Engineer: An arginine stands beside a hydrophobic strip on our target, a DUF86 domain-containing protein from Candidatus Woesearchaeota.

The target sequence is: MKKVHINDKNANSIIKLAYDIIMGLVRAKMLLDGYHATGQGAHEAEVSYFRLLGLKEADVQFADQLRYFRNGMLYYGTIMDKEYARKVLNFLNDKYPLLKEMTKTKR

The starting 88-residue minibinder is: DDDDEEIKTLFRQLVDVIEVFQRIVKLKRRRLRRRKKKKSGSLEKALLSLADLAKFARGMIKSQDLNLDEADAFADEFFAGVDEFLAQ

Predicted starting complex, target first:
Amino acid sequence: MKKVHINDKNANSIIKLAYDIIMGLVRAKMLLDGYHATGQGAHEAEVSYFRLLGLKEADVQFADQLRYFRNGMLYYGTIMDKEYARKVLNFLNDKYPLLKEMTKTKR
Amino acid sequence: DDDDEEIKTLFRQLVDVIEVFQRIVKLKRRRLRRRKKKKSGSLEKALLSLADLAKFARGMIKSQDLNLDEADAFADEFFAGVDEFLAQ
Repeated sequence: MKKVHINDKNANSIIKLAYDIIMGLVRAKMLLDGYHATGQGAHEAEVSYFRLLGLKEADVQFADQLRYFRNGMLYYGTIMDKEYARKVLNFLNDKYPLLKEMTKTKR
Repeated sequence: DDDDEEIKTLFRQLVDVIEVFQRIVKLKRRRLRRRKKKKSGSLEKALLSLADLAKFARGMIKSQDLNLDEADAFADEFFAGVDEFLAQ
């Protein structure tokens, strides 16, 4: 039986996937609400939308830092460690029920 | 208890995101059909791509073949497709 371990070798992939899930749900909610993230205000709309979701300032700051580190991983080859990957997974899992509920559509 | 269950959860969450975007694309297609003038090949292409990606991701979970490198590449393809769709 082969197990997957969270380690320094795969930390970046885990962090990136978690980021994609978090921001994918936020972007999906914006689209469902009729916001079209085009033009120069798109980044500010995403940040403002985090606050509309009821996230506390500390959560907004964590999400913004995660965006910064994701860019570091993609463009500068920054290597994160398993401890940060676990923090990101904890953040995702803590916020996921709220994020998922907000993307529900009426049927 | 372990890393396996955390990674399975991550993959399930990824599938959920894909399914949410499938719904958004379907809603946009319904609006275009009600106008009766536009039949967009790019919207149909986007829906087929999203369906294929969701099927692939579910297959990884079901087979318990949880490859993070494949999931990472898969997510890149998915979000590039979303960006392409939204640029139209």

How do they meet?

Analyst: The binder's first helix follows that strip, including target Ile14, Leu17 and Ile21, while its third passes target Lys16, Asp20 and that arginine, Arg27. All structures and outcomes here are predictions, with no experimental measurements behind them.

Engineer: What about glutamine in place of binder Val82 and tyrosine in place of Asp83?

Analyst: Val82 has no stable contact; Asp83 forms a salt bridge with target Arg27. Predicted affinity is higher, making this mutant the baseline for further mutations. Tyr83 lies against target Arg27 and Leu31 while Gln82 stays free, so the ring's broader surface may be responsible.

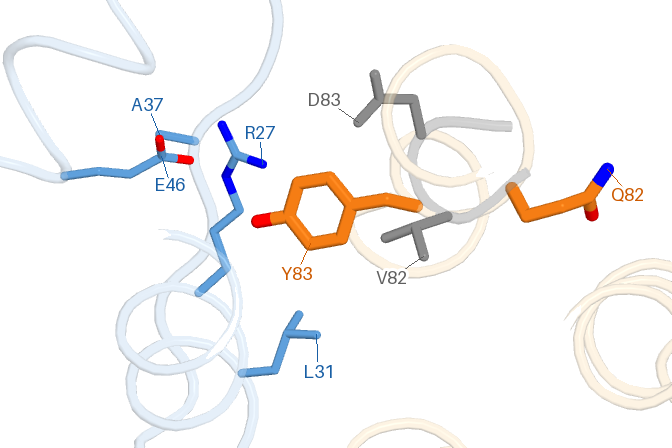
Tyrosine in place of Asp83 and glutamine in place of Val82, near target Arg27 and Leu31, with old side chains gray, new ones orange and target residues blue. The close-ups each come from a single predicted structure, whose polar contacts are dashed; the text counts only contacts that most of the models share.

Engineer: And valine in place of Leu14, tyrosine in place of Phe21 and valine in place of Tyr83?

Analyst: On the target, Leu14 touches Ile21, Phe21 meets Gly24 and Ala28, and Tyr83 covers Arg27 and Leu31. The modelled interface deteriorates sharply. Tyr21 adds hydrogen bonds to the target backbone, but Val83 loses contact and the binder shifts. Any of the three could contribute.

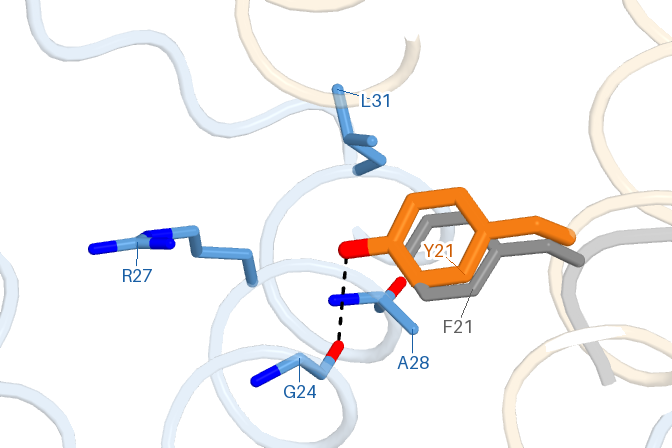
Tyrosine in place of Phe21, near target Gly24 and Ala28.

Engineer: How about threonine in place of Val17 and leucine in place of Ala57?

Analyst: Val17 rests on target Ile21, Gly24 and Leu25; Ala57 has no lasting target partner. The modelled interface improves, and both mutations join the baseline. Thr17 keeps only target Leu25 and Leu57 gains nothing, so the contacts leave this unexplained.

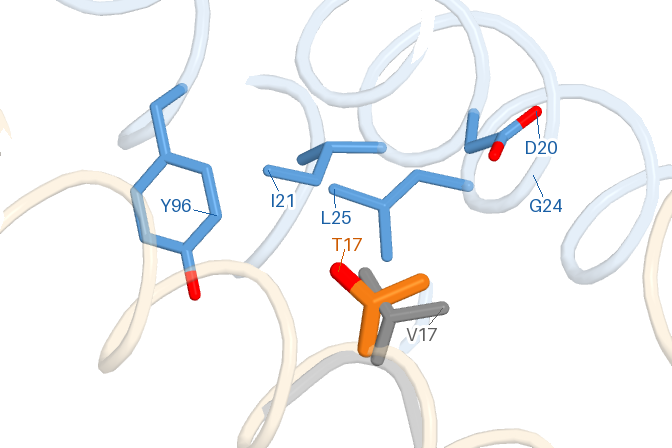
Threonine in place of Val17, near target Ile21, Gly24 and Leu25.

Engineer: Lysine in place of Leu66, with arginine in place of Glu84?

Analyst: Leu66, in a loop, grazes target Val4; Glu84 makes no regular contact. Predicted affinity is much lower. Lys66 settles against Val4, and putting charge beside a hydrophobic group may cost something, though that hardly explains so large a drop.

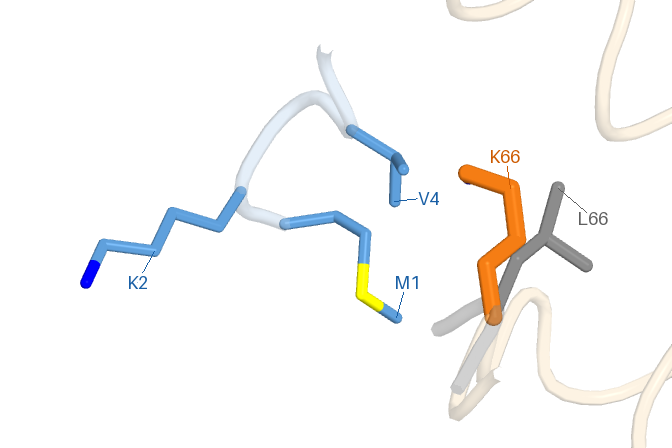
Lysine in place of Leu66, near target Met1, Lys2 and Val4.

Engineer: What of glutamate in place of Asp16, alanine in place of Val25 and asparagine in place of Asp72?

Analyst: Asp16 bonds to target Tyr96 and Lys100, Val25 is unengaged, and Asp72 pairs with target Lys16 near Asp20. Predicted affinity is about the same, so the baseline stays. Glu16 keeps both bonds. Asn72 gives up the salt bridge but escapes Asp20's repulsion and hydrogen-bonds to target Ser13's backbone, plausibly an even trade.

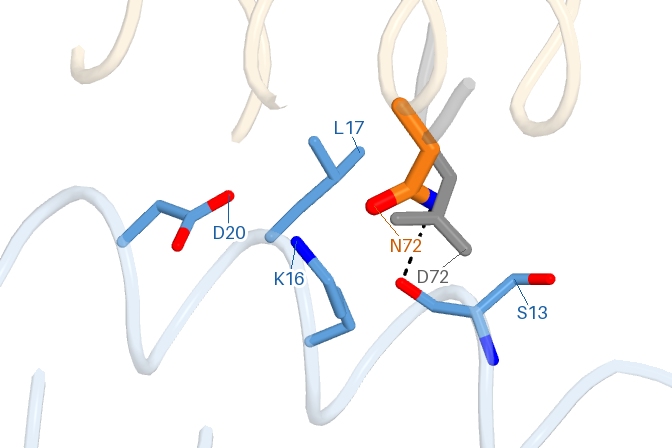
Asparagine in place of Asp72, near target Ser13, Lys16 and Asp20.

Engineer: Take serine in place of Thr9, isoleucine in place of Leu10 and valine in place of Leu66.

Analyst: Thr9 and Leu66 only brush the target, whereas Leu10 nestles among its Leu17, Ala18, Ile21 and Leu89. The modelled interface deteriorates. Ile10 reaches just target Ile14 and Leu89, suggesting that a side chain branching near the backbone fits this pocket poorly.

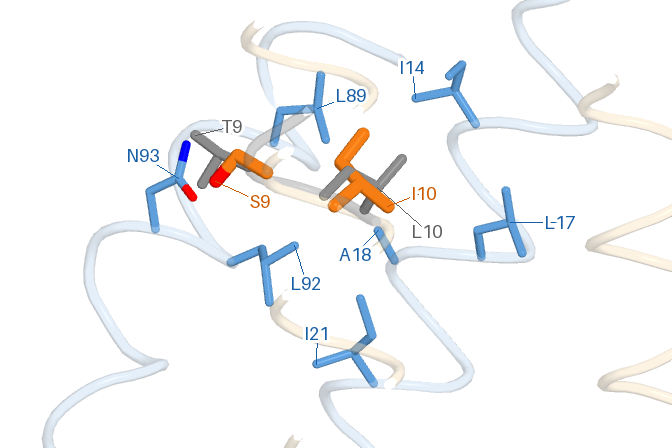
Isoleucine in place of Leu10 and serine in place of Thr9, near target Ile14, Leu89 and Asn93.

Engineer: Valine in place of Leu27, plus arginine in place of Ala75?

Analyst: Leu27 skims target Leu32 and Thr105; Ala75 skims target Leu17 and Asp20. This mutant has lower predicted affinity. Val27 loses touch, and Arg75 pairs with target Asp20 but approaches target Lys16, whose positive charge may cancel the benefit.

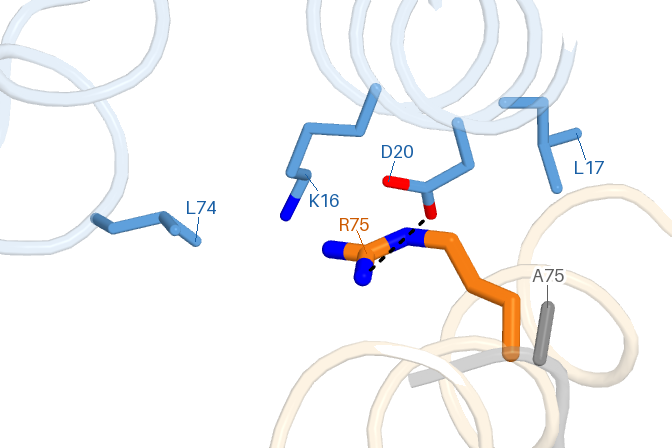
Arginine in place of Ala75, near target Lys16, Leu17 and Asp20.

Engineer: What happens with methionine in place of Asp3 and phenylalanine in place of Leu10?

Analyst: Asp3 hydrogen-bonds to target Ile6's backbone and pairs with target Arg86; Leu10 occupies its hydrophobic pocket. Predicted affinity is lower. Met3 forfeits both polar links. Phe10 touches more residues, but binder Ile7 and Gln13 lose packing, so crowding may add to the damage.

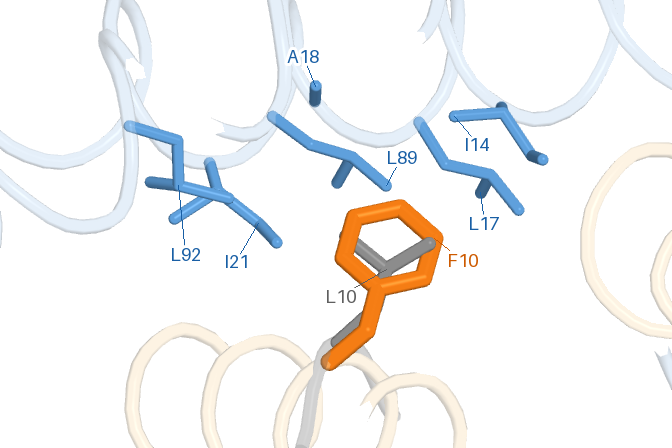
Phenylalanine in place of Leu10, near target Ile21, Leu89 and Leu92.

Engineer: And isoleucine in place of Val20, tyrosine in place of Leu66 and glutamate in place of Tyr83?

Analyst: On the target, Val20 meets Lys100 and Thr103, Leu66 grazes Val4, and Tyr83 covers Arg27 and Leu31. Here the modelled interface deteriorates. Ile20 adds target Leu25, Tyr66 remains peripheral, and Glu83 forms a salt bridge with Arg27, which seems a poor substitute for packing at this position.

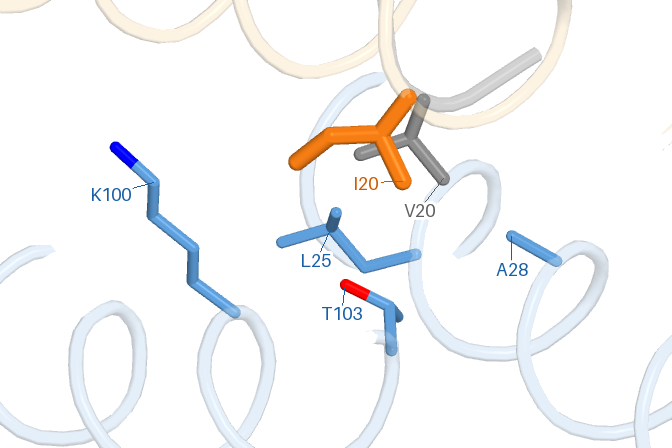
Isoleucine in place of Val20, near target Leu25, Lys100 and Thr103.

Engineer: Consider glutamate in place of Asp16, glutamate in place of Phe79 and leucine in place of Gly81.

Analyst: Asp16 holds target Tyr96 and Lys100, Phe79 leans on target Asp20, and Gly81 has no stable contact. Predicted affinity is higher, and all three enter the baseline. Glu79 bridges target Arg27 and Arg70 despite the nearby Asp20, while binder Gln82 now hydrogen-bonds to Arg27. That network is the likeliest cause, since Glu16 keeps the same partners and Leu81 has none, but the mutations are not separated.

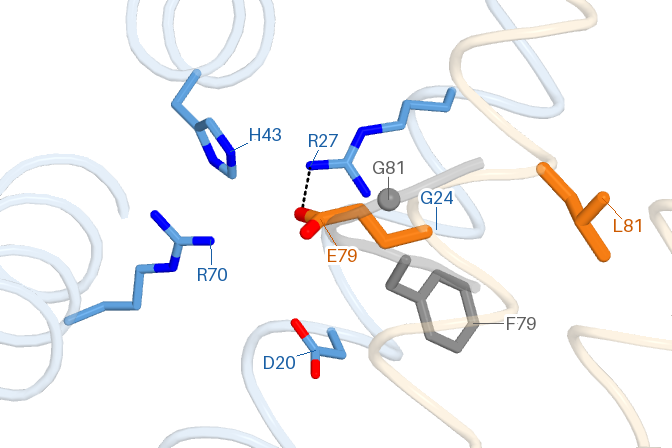
Glutamate in place of Phe79 and leucine in place of Gly81, with target Asp20, Arg27 and Arg70.

Engineer: Phenylalanine in place of Asp3, tyrosine in place of Thr17 and tryptophan in place of Leu86?

Analyst: On the target, Asp3 bonds to Ile6 and Arg86, Thr17 touches Gly24 and Leu25, and Leu86 meets Arg27 and Leu31, its backbone bonding to His36. Predicted affinity is far lower. Tyr17 and Trp86 spread over more surface, but Phe3 touches only target Val4, and the His36 bond disappears. Lost polar anchors and excess bulk probably outweigh the added contact.

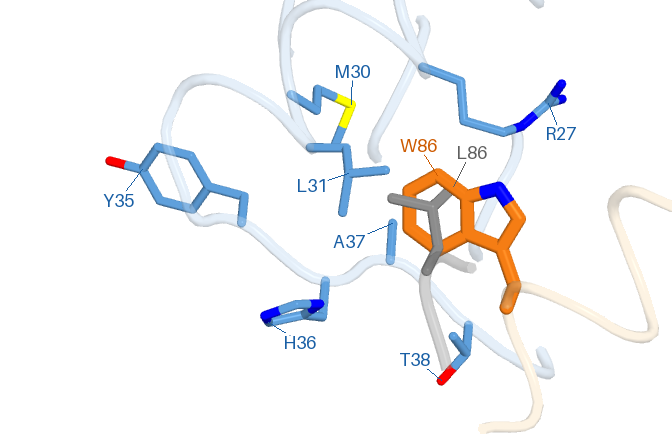
Tryptophan in place of Leu86, near target Arg27, Leu31 and His36.

Engineer: How does methionine in place of Leu10 fare with glutamine in place of Leu86?

Analyst: Leu10 spans its pocket from target Ile14 to Leu89; Leu86 engages target Arg27, Leu31 and His36. The modelled interface holds roughly level, and neither mutation is kept. Met10 retains target Ile14, Leu17 and Ala18, and Gln86 retains Leu31. Flexible methionine may adapt better than isoleucine or phenylalanine.

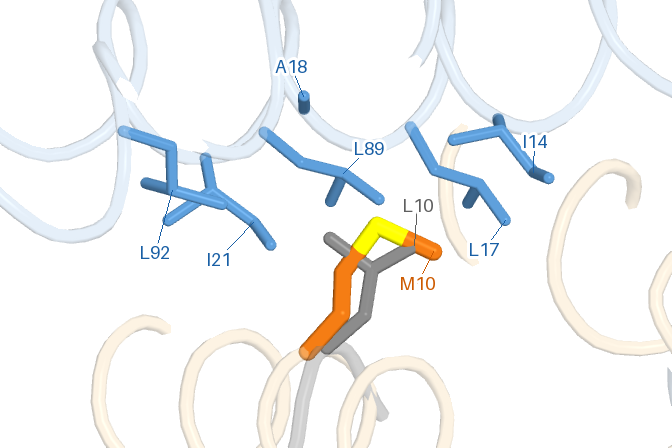
Methionine in place of Leu10, near target Ile14, Leu17 and Ala18.

Engineer: Tyrosine in place of Gln13, and glutamine in place of Ala75?

Analyst: Gln13 lies against target Ile21, Leu92 and Tyr96 and hydrogen-bonds to Asn93; Ala75 touches target Asp20. Predicted affinity hardly moves, leaving the baseline as it is. Tyr13 reproduces glutamine's contacts, and Gln75 adds target Leu17 without introducing charge, which may explain the tolerance.

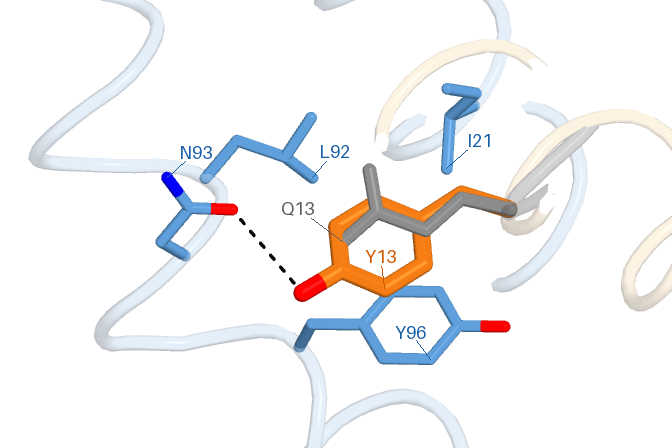
Tyrosine in place of Gln13, near target Ile21, Asn93 and Tyr96.

Engineer: What about proline in place of Gln13 and lysine in place of Glu16?

Analyst: Gln13 bonds to target Asn93, and Glu16 to target Tyr96 and Lys100. The modelled interface deteriorates. All those bonds vanish, though Pro13 keeps some packing. Proline can distort a helix and the new lysine faces a like charge, so either could be responsible.

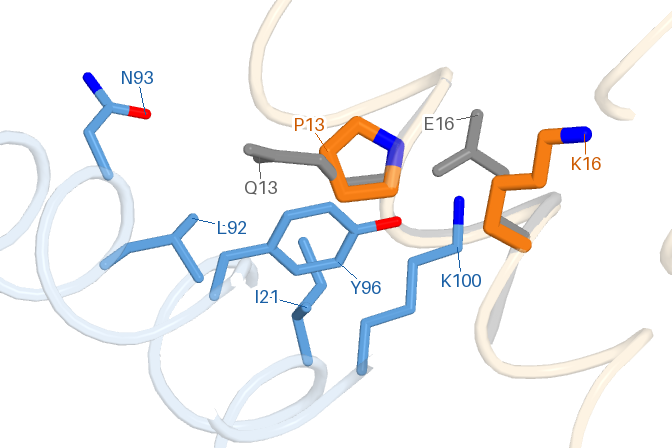
Proline in place of Gln13 and lysine in place of Glu16, near target Asn93, Tyr96 and Lys100.

Engineer: Take isoleucine in place of Val20, phenylalanine in place of Glu79 and glutamate in place of Leu86.

Analyst: On the target, Val20 meets Lys100 and Thr103, Glu79 bridges Arg27 and Arg70, and Leu86 engages Arg27, Leu31 and His36. The result is lower predicted affinity. Ile20 again adds target Leu25, but Phe79 merely rests on Arg27 and Glu86 disengages, consistent with those salt bridges mattering.

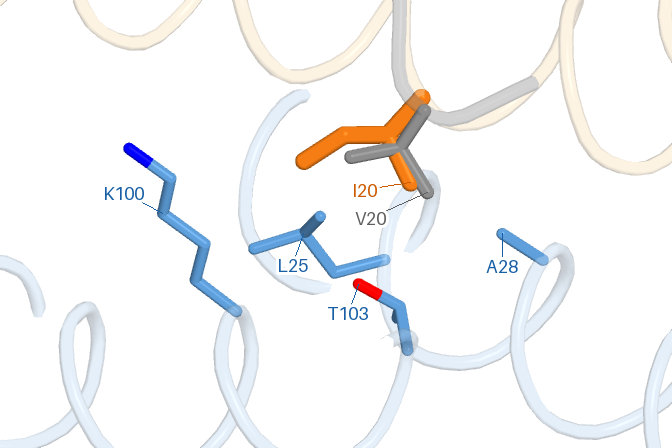
Isoleucine in place of Val20, with target Leu25, Ala28, Lys100 and Thr103.

Engineer: And glutamate in place of Asp72, leucine in place of Tyr83 and leucine in place of Phe85?

Analyst: Asp72 pairs with target Lys16, Tyr83 now hydrogen-bonds to target Arg27 and Glu46, and Phe85 touches target Leu31. Predicted affinity is essentially unchanged, so the baseline stands. Glu72 bonds to target Ser13 instead, Leu83 lies against Arg27, and Leu85 keeps Leu31. Packing at binder position 83 may matter more than hydrogen bonding.

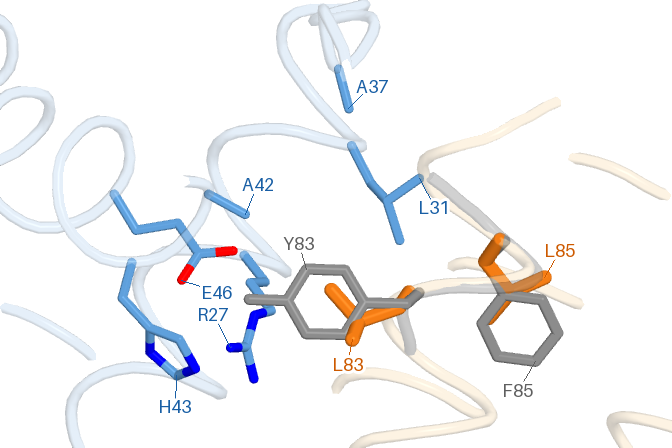
Leucine in place of both Tyr83 and Phe85, near target Arg27, Leu31 and Glu46.

Engineer: Which design comes out best?

Analyst: The baseline carrying Glu16, Thr17, Leu57, Glu79, Leu81, Gln82 and Tyr83, whose predicted affinity is far higher than the starting design's.

Its sequence is: DDDDEEIKTLFRQLVETIEVFQRIVKLKRRRLRRRKKKKSGSLEKALLSLADLAKFLRGMIKSQDLNLDEADAFADEFEALQYEFLAQ

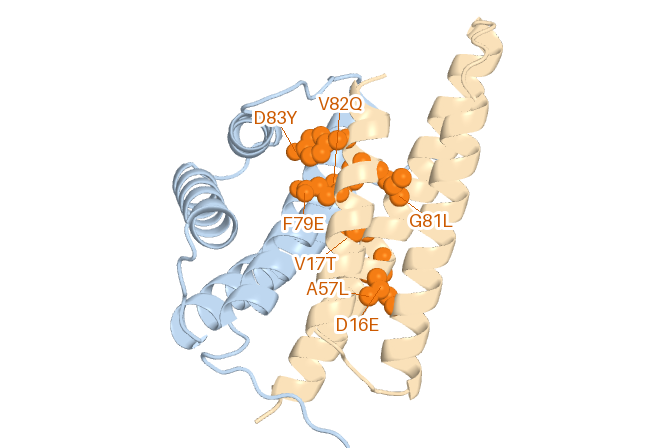
The final complex, with the target pale blue, the binder pale orange and side chains that differ from the start as orange spheres.

Engineer: So what does this target want from a binder?

Analyst: With mutations arriving in groups, individual preferences are inferences. On the binder's first helix, the predictions favor Asp3 against target Ile6 and Arg86, and leucine or methionine at position 10 in the hydrophobic pocket. They also favor glutamine or tyrosine at 13 to reach target Asn93, an acid at 16 for target Tyr96 and Lys100, and a small side chain at 17.

On the third helix, they favor Glu79 between target Arg27 and Arg70, a sizeable uncharged residue such as tyrosine or leucine at 83, and leucine or glutamine at 86 beside target Leu31. They weigh against positive charge at binder positions 16 and 75, which face target lysines, against proline within the first helix, and against trading polar anchors for hydrophobic bulk.